# Fitting an antibody to an ArsR family regulator

The surface this antibody covered was built mostly from helices and their adjoining loops, with a small nonpolar patch set among lysines and glutamates. It belonged to an ArsR family transcriptional regulator from the Rhizobium/Agrobacterium group. Every structure here was computed, and every verdict on binding was a prediction from a modelled interface, not a measurement.

Target sequence: MSLSHSRRNQFVRLSSELLDAMANAQRLAILSILIGEEISVGSLSKRIGLSQSALSQHLSRLRSAGLVVTRRDAQTIYYRCEDSGVKQLVATLSELFPSKTPPASFGV

Starting antibody Fv: VH: QVQLVQSGAEVKKPGSSVKVSCKASGGNFSDYVIIWVRQAPGQGLEWMGRIFVSTGITNYAQKFQGRVTITADKSTTTAYMELSSLRSEDTAVYYCARAEQDILAWYFVDWGQGTLVTVSS VL: DIQMTQSPSTLSASVGDRVTITCRASQSINYVLAWYQQKPGKAPKLLIYKAKYLQSGVPSRFSGSGSGTEFTLTISSLQPDDFATYYCQQSWNKPFTFGQGTKLEIK

The predicted pose of the binder on its target:
């Protein structure tokens, strides 16, 4: 088995996992905020226009995919995204689908 | 329509602190991201940090970490930048600005008029 | 930190000239670049965001191009009002950083 076959299999698997986690309008919107700022569930819920319950489900899926991390400060949980792959994909998508000004929050 | 009006010029001694205010009008202050930039005489622009007014979350350039504090008061629609342990090289015009975001890109749209801070013995 | 290097540092030109100012990033910043104009004693004014999009109220003689590490600001026909210092600014990574500036002098 050549080294190029092993690299191709890993590329396909990792790319598919990343794209699957991102292939949802709400999760993509969440990620586009989290790559630019660290934010609590409550504040993010207002920004996205989702109930905290619905938002928590999406955050759980992103967390299990390894795309977001958390930090606790007293009773508040904050989320952020530090994944360079997510950042580069979002940049590419925003160039493919240009907008003059992105909304500060969705759905409000 | 958004306007940012800063506090007046200040003369400070080395080792002291300065707190510059930035009063916003127009639009919804709670949705603002306020950044602070300084410009030493005859020099370029230097980003100091930002605050998301909605959450109170701040980010500081490492150069200023430990000396700068950026805050916002929603009730007075005013942001503040405090710089401590002043030195002569902190002599600069300090600007606040309202940042906008286009997905990943941050750019500074509405600027205050600037506040000259002079640090001299 | 991402360093932004502008060239030239000073540029002299005549009214009507086509002027190009270059900004180079120390690493790829994709399209995440803005241009500002600053006149003496005034705050900076946003000209261009996302490398090529013109801010509202900015004259159409201003344009921007580039991606990755190399970017240009072009003034197609220089006017007397364009005497100023120009700065590029990246926001790909914190801290957000500016170029050292290009002073445009009118002959």
């Amino acid at each position: 088995m050549s080294l190029s076959h092993s690299r191709r299999n890993q590329f396909v698997r990792l790319s598919s996992e990343l794209l699957d986690a991102m292939a949802n309008a709400q999760r993509l919107a969440i990620l586009s905020i989290l790559i630019g700022e660290e934010i609590s569930v409550g504040s993010l819920s207002k920004r996205i226009g989702l109930s905290q319950s619905a938002l928590s489900q999406h955050l759980s899926r992103l967390r299990s995919a390894g795309l977001v991390v958390t930090r606790r400060d007293a009773q508040t949980i904050y989320y952020r995204c530090e994944d360079s792959g997510v950042k580069q994909l979002v940049a590419t998508l925003s160039e493919l689908f240009p907008s003059k000004t992105p909304p500060a929050s969705f759905g409000v | 329509q958004v306007q940012l009006v800063q506090s007046g010029a200040e003369v400070k001694k080395p080792g002291s602190s300065v707190k510059v205010s930035c009063k916003a009008s127009g639009g919804n202050f709670s949705d603002y991201v306020i950044i602070w930039v300084r410009q030493a005489p005859g020099q370029g622009l230097e980003w100091m940090g930002r605050i998301f007014v909605s959450t109170g979350i701040t980010n500081y350039a490492q150069k200023f970490q430990g000396r700068v504090t950026i805050t916002a008061d929603k009730s007075t629609t005013t942001a503040y930048m405090e710089l401590s342990s002043l030195r002569s090289e902190d002599t600069a015009v300090y600007y606040c600005a309202r940042a906008e975001q286009d997905i990943l890109a941050w750019y500074f749209v509405d600027w205050g008029q600037g506040t000259l801070v002079t640090v001299s013995s | 930190d991402i360093q932004m290097t502008q060239s030239p540092s000073t540029l002299s030109a005549s009214v009507g000239d086509r002027v190009t100012i270059t900004c180079r990033a120390s690493q790829s910043i994709n399209y995440v670049l803005a241009w500002y104009q600053q006149k003496p004693g005034k705050a900076p004014k946003l000209l261009i965001y996302k490398a090529k999009y013109l801010q509202s109220g900015v004259p159409s003689r201003f344009s921007g191009s580039g991606s990755g590490t190399e970017f240009t600001l072009t003034i197609s026909s220089l006017q007397p009002d364009d005497f100023a210092t120009y700065y590029c600014q990246q926001s790909w990574n914190k801290p957000f950083t500016f170029g050292q500036g290009t002073k445009l002098e009118i002959k």

Numbering runs sequentially along each chain. H: and L: mark the antibody's heavy and light chains, and residues without a prefix are the target's.

At the start, the CDR-H2 loop lay against Gly36, Glu37 and Ile39, while H:Leu104 of CDR-H3 rested on Ile35, Val90 and Ala91. The light chain followed the helix from Lys87 to Ser94 and reached Lys100. Each round altered the incumbent, the best design so far.

## Round 1: H:Ile57Val + H:Asp102Arg + H:Leu104Lys

In silico, this triple variant's affinity declined relative to the starting design, which remained the incumbent. H:Ile57 had touched Ile39, H:Asp102 had met Ser99, and H:Leu104 had covered the nonpolar patch. The variant could not be placed reliably on the target. Burying a charged lysine in that patch was a plausible cost, though the substitutions were not tested separately.

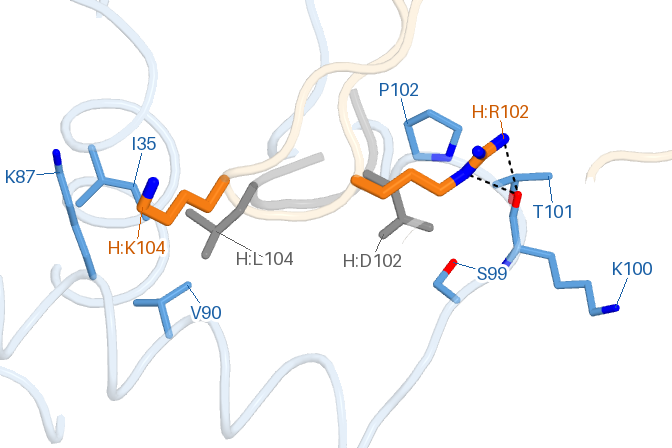
H:Leu104Lys and H:Asp102Arg near Ile35, Val90, Ser99 and Lys100, with old side chains gray, new ones orange and target residues blue. Only one of the repeated predictions is pictured each time, with dashes for its possible hydrogen bonds; the text goes by what most predictions agree on, which may be fewer bonds.

## Round 2: H:Ser54Tyr

When H:Ser54Tyr was compared with the incumbent, its predicted binding was judged worse, and it was dropped. This CDR-H2 serine had made no consistent contact, and the much bulkier tyrosine left the binding geometry uncertain. The contacts did not explain the decline.

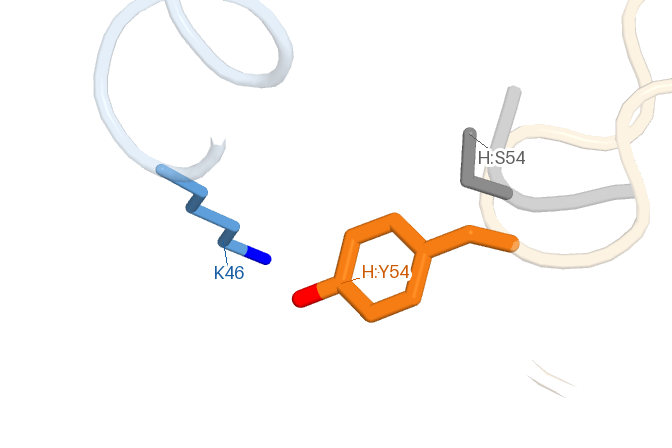
H:Ser54Tyr beside the target's Lys46.

## Round 3: L:Asn30Ile

The binder with L:Asn30Ile was a weaker predicted hit than the incumbent and was set aside. The CDR-L1 asparagine had only grazed Ala91, and isoleucine gave no dependable model of the complex. A branched, nonpolar side chain may have been a poor neighbor for polar Gln88 and Glu95.

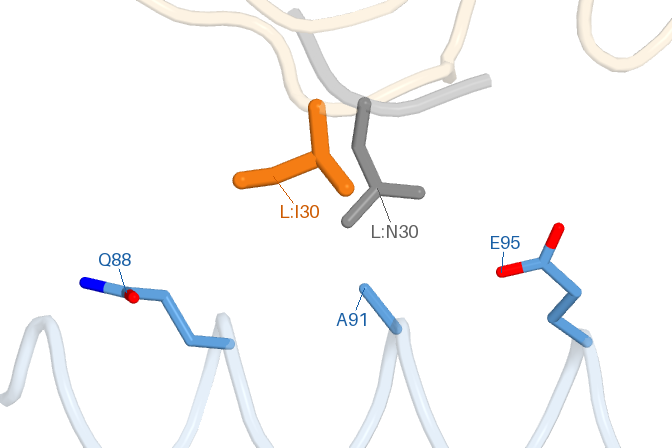
L:Asn30Ile with Gln88, Ala91 and Glu95.

## Round 4: L:Tyr49Glu + L:Asn93Asp

Put simply, this pair was predicted to make the binder stick more tightly, and the variant became the incumbent. The framework residue L:Tyr49 had leaned on Lys100; glutamate kept that contact and added a salt bridge. In CDR-L3, L:Asn93 had hydrogen-bonded to Lys87, and the similarly sized aspartate turned that link into a salt bridge.

Elsewhere, L:Tyr31 gained contact with Glu95, L:Tyr53 met Pro102, and L:Gln55 hydrogen-bonded to Lys100. Pairing acids with the target's lysines probably helped, although neither substitution could be credited alone.

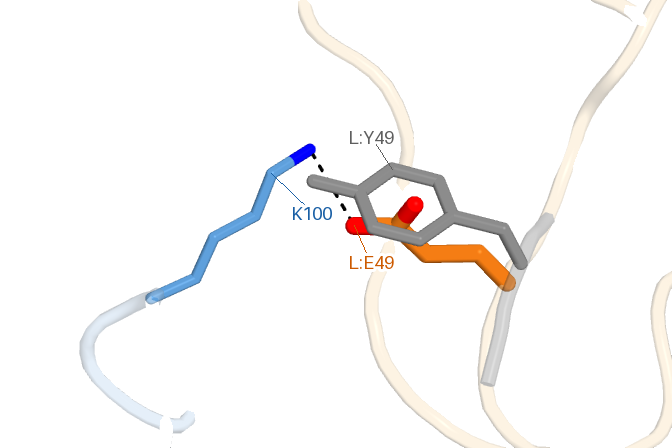
L:Tyr49Glu beside the target's Lys100.

## Round 5: H:Ile57Thr + H:Tyr107Trp + L:Tyr31Ile

This variant's computed affinity was about on par with that of the incumbent, which stayed. H:Thr57 lost the isoleucine's contact with Ile39, and neither aromatic residue at H:107 engaged the target steadily. L:Ile31 still touched Glu95 but gave up the tyrosine's contact with Ala91 and its hydrogen bond to Ser94. The bond from L:Gln55 to Lys100 also disappeared. Why these losses cost so little was unclear.

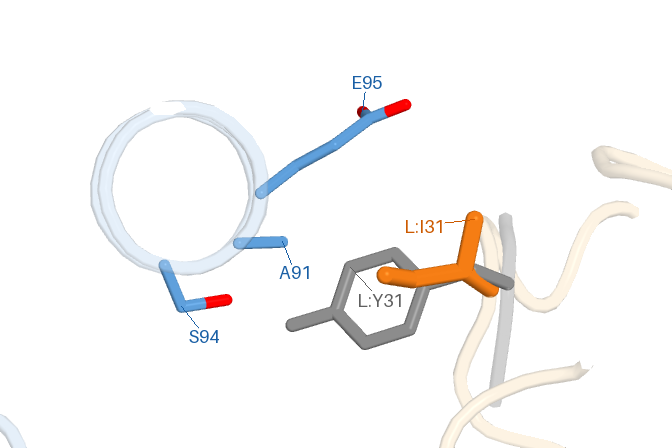
L:Tyr31Ile with Ala91, Ser94 and Glu95.

## Round 6: H:Ser54Tyr

H:Ser54Tyr was assessed again, now alongside the acidic light-chain residues, and its predicted binding was judged worse than the incumbent's. As before, serine had no lasting contact to lose, and the tyrosine variant's placement was too uncertain to suggest a cause. Serine stayed.

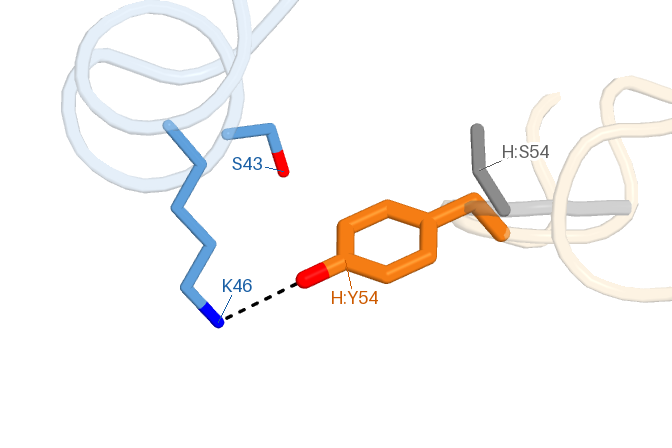
H:Ser54Tyr near Ser43 and Lys46.

## Round 7: L:Asn30Arg

With L:Asn30Arg, the binder was a stronger predicted hit and took over as incumbent. Asparagine had simply rested against Ala91. Arginine preserved that contact, hydrogen-bonded to Gln88 and Thr92, and formed a salt bridge with Glu95. Its long stem and positively charged tip apparently suited a helix face where a small alanine lay among polar and acidic groups.

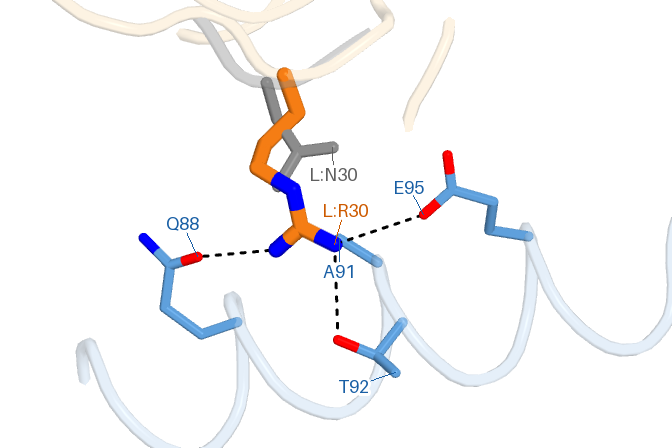
L:Asn30Arg with Gln88, Ala91, Thr92 and Glu95.

## Round 8: H:Tyr32Phe

In short, H:Tyr32Phe was expected to leave the binder sticking much as before, and it was not adopted. This CDR-H1 ring had no stable target contact with or without its hydroxyl, which probably explained the tolerance. A contact between H:Thr55 and Ser43 vanished at little apparent cost.

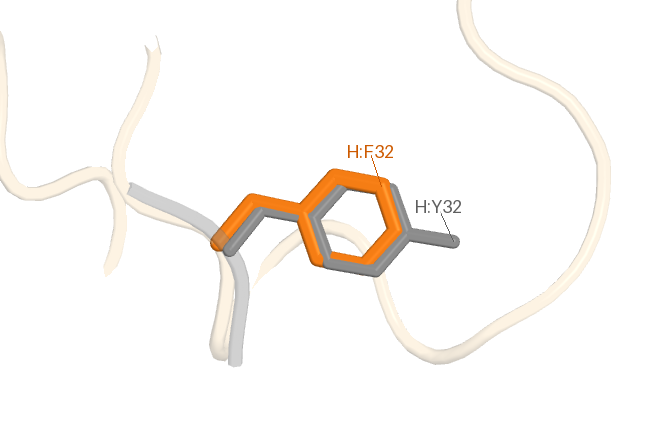
H:Tyr32Phe, with no target residue close enough to draw.

## Round 9: L:Arg30Gly

In silico, the affinity of L:Arg30Gly fell far below the incumbent's, so arginine was retained. Glycine had no side chain to replace the links to Gln88, Ala91, Thr92 and Glu95, and no trustworthy bound arrangement emerged. It may also have loosened the loop.

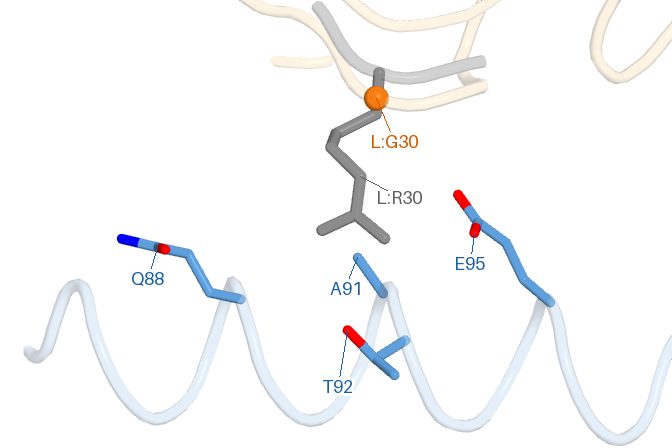
L:Arg30Gly opposite Gln88, Ala91, Thr92 and Glu95.

## Round 10: H:Ile103Pro + L:Arg30Lys + L:Tyr31Asn

Set against the incumbent, this variant was predicted to bind far worse and was discarded. H:Ile103 had touched Ser94, L:Arg30 had reached from Gln88 to Glu95, and L:Tyr31 had lain against Ala91 and Glu95 while hydrogen-bonding to Ser94 and the Ala91 backbone.

The new contacts could not be assigned reliably. Proline restricts the backbone, lysine offers fewer hydrogen bonds than arginine, and asparagine lacks tyrosine's broad ring, so any of them could have contributed.

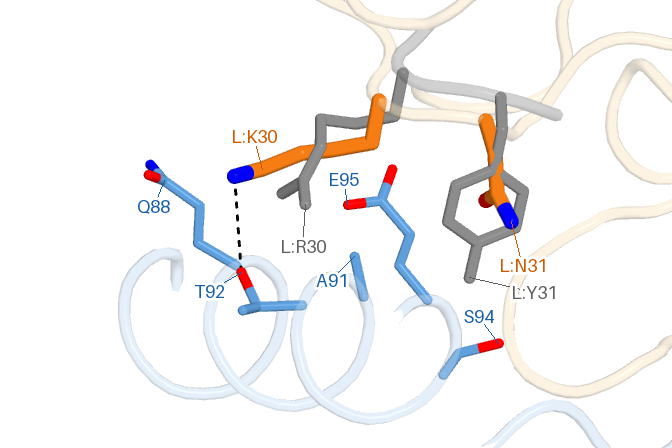
L:Arg30Lys and L:Tyr31Asn with Gln88, Ala91, Thr92, Ser94 and Glu95.

## Round 11: H:Ser54Tyr + H:Gln101Glu + H:Tyr107Met

The binder carrying this trio was a stronger predicted hit and became the incumbent. Where serine had lacked a regular partner, H:Tyr54 lay against Glu37 and hydrogen-bonded to both Glu37 and Arg47. In CDR-H3, H:Glu101 brushed Ser32, whereas glutamine had made no steady contact, and H:107 remained unengaged.

Nearby, H:Ile57 moved from Ile39 to Glu38 and Tyr78, and H:Thr55 left Ser43. Since H:Ser54Tyr alone had twice lowered predicted binding, its new bonds may have depended on the CDR-H3 substitutions shifting the fit. No single substitution could claim the gain.

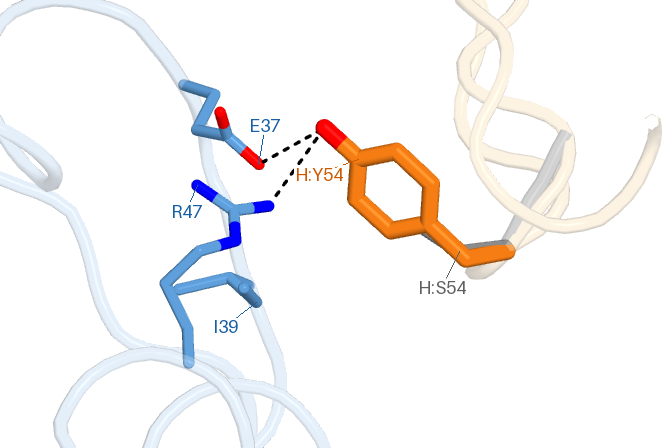
H:Ser54Tyr with Glu37, Ile39 and Arg47, the old binder superimposed on the new pose.

## Round 12: L:Arg30Val

Put simply, L:Arg30Val was predicted to make the binder stick far less tightly, and the incumbent stood. Valine only skimmed Ala91 and Glu95, and arginine's hydrogen bonds and salt bridge were gone. Together with the isoleucine and glycine results, this suggested that the position needed both reach and a polar tip.

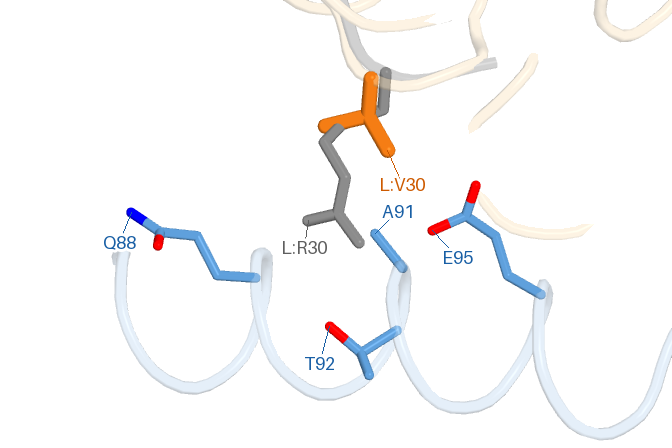
L:Arg30Val facing Gln88, Ala91, Thr92 and Glu95.

## Round 13: H:Ile103Tyr + L:Tyr53Leu

The computed affinity of this double variant dropped steeply relative to the incumbent, and neither substitution was kept. H:Ile103 had sat against Ser94, while L:Tyr53 in CDR-L2 had stretched along Lys100, Thr101 and Pro102. The modelled complex was too uncertain to show new contacts. Crowding at H:103 and the loss of a flat ring at L:53 were both possible causes.

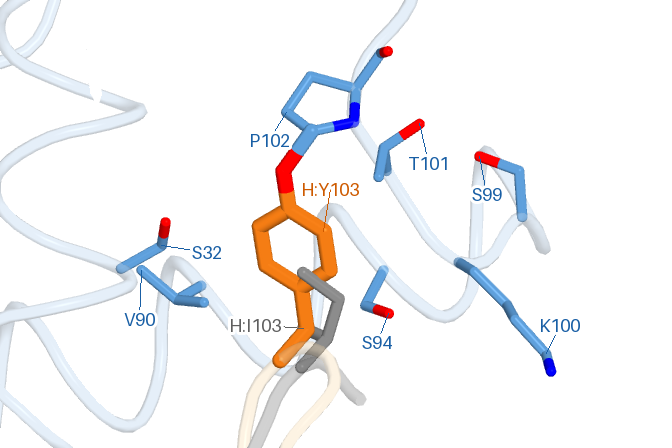
H:Ile103Tyr among Ser32, Val90, Ser94 and the loop from Ser99 to Pro102.

## Round 14: H:Phe52Asn + H:Trp106Asn + L:Trp92Gln

This variant was weighed against the incumbent, and its predicted binding was judged far worse, so it was dropped. H:Phe52 had pressed against Glu37, and H:Trp106 had lightly touched Gly36 and Glu37. L:Trp92 had covered Lys87, Gln88 and Ala91, its backbone hydrogen-bonded to Lys87.

With smaller polar residues, the antibody found no convincing position. Removing the rings together probably cost packing surface and perhaps support for the loops.

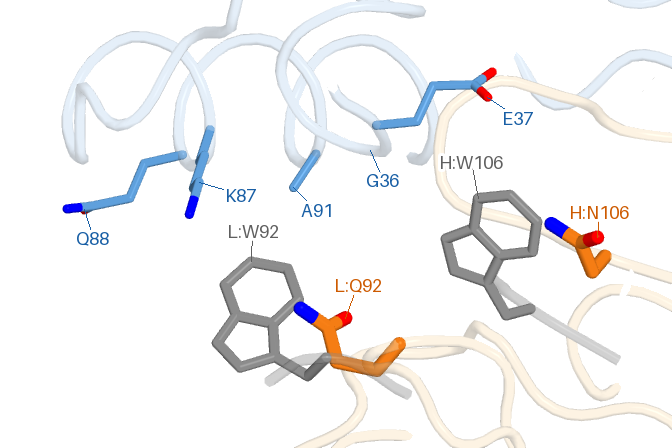
L:Trp92Gln and H:Trp106Asn with Gly36, Glu37, Lys87, Gln88 and Ala91.

## Round 15: H:Tyr54His

The binder with H:Tyr54His was a roughly comparable predicted hit, so the incumbent kept tyrosine. Histidine held the hydrogen bond to Glu37, lost the one to Arg47, and rested on Ile39 instead of Glu37. H:Trp106 also settled against Gly36. These gains and losses may have balanced out.

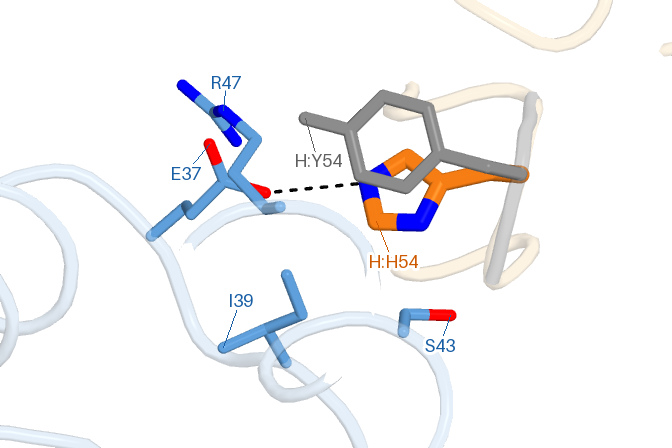
H:Tyr54His with Glu37, Ile39, Ser43 and Arg47.

## The final design

The best design came from round 11 and carried H:Ser54Tyr + H:Gln101Glu + H:Tyr107Met + L:Asn30Arg + L:Tyr49Glu + L:Asn93Asp. Its predicted binding was far better than the starting design's, and its interface was modelled with moderate confidence.

Final sequence: VH: QVQLVQSGAEVKKPGSSVKVSCKASGGNFSDYVIIWVRQAPGQGLEWMGRIFVYTGITNYAQKFQGRVTITADKSTTTAYMELSSLRSEDTAVYYCARAEEDILAWMFVDWGQGTLVTVSS VL: DIQMTQSPSTLSASVGDRVTITCRASQSIRYVLAWYQQKPGKAPKLLIEKAKYLQSGVPSRFSGSGSGTEFTLTISSLQPDDFATYYCQQSWDKPFTFGQGTKLEIK

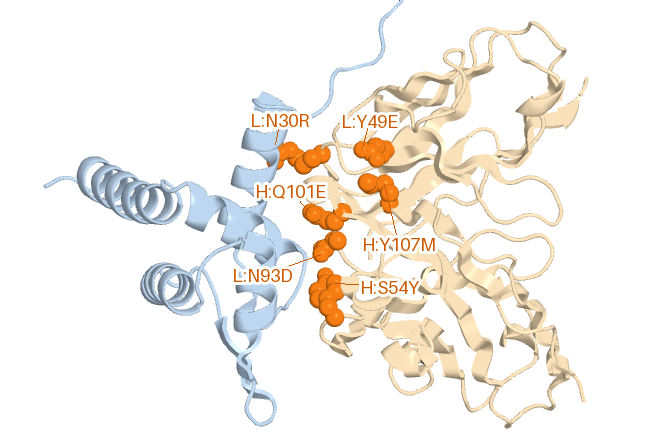
The whole final complex, with the target pale blue, the binder pale orange and side chains that differ from the start as orange spheres.

## What this target wants

The predictions most clearly favored arginine at L:30, where it reached Gln88, Thr92 and Glu95. They also favored acids at L:49 and L:93, introduced together opposite Lys100 and Lys87, although only the Lys100 bridge from that pair appeared in the final model.

Nonpolar and aromatic side chains carried the packing: H:Leu104 on the patch around Ile35 and Val90, H:Ile103 on Ser94, H:Phe52 on Glu37, L:Trp92 along the helix and L:Tyr53 on the loop beyond it. The evidence for keeping them came only from combined substitutions. At H:54, a hydrogen-bonding ring, either tyrosine or histidine, suited Glu37 when H:Glu101 and H:Met107 were present.

The predictions argued against glycine or branched nonpolar residues at L:30, against H:Ser54Tyr on its own, and against combinations that put charge into the nonpolar patch, reshaped H:103 or stripped several aromatic rings from the interface.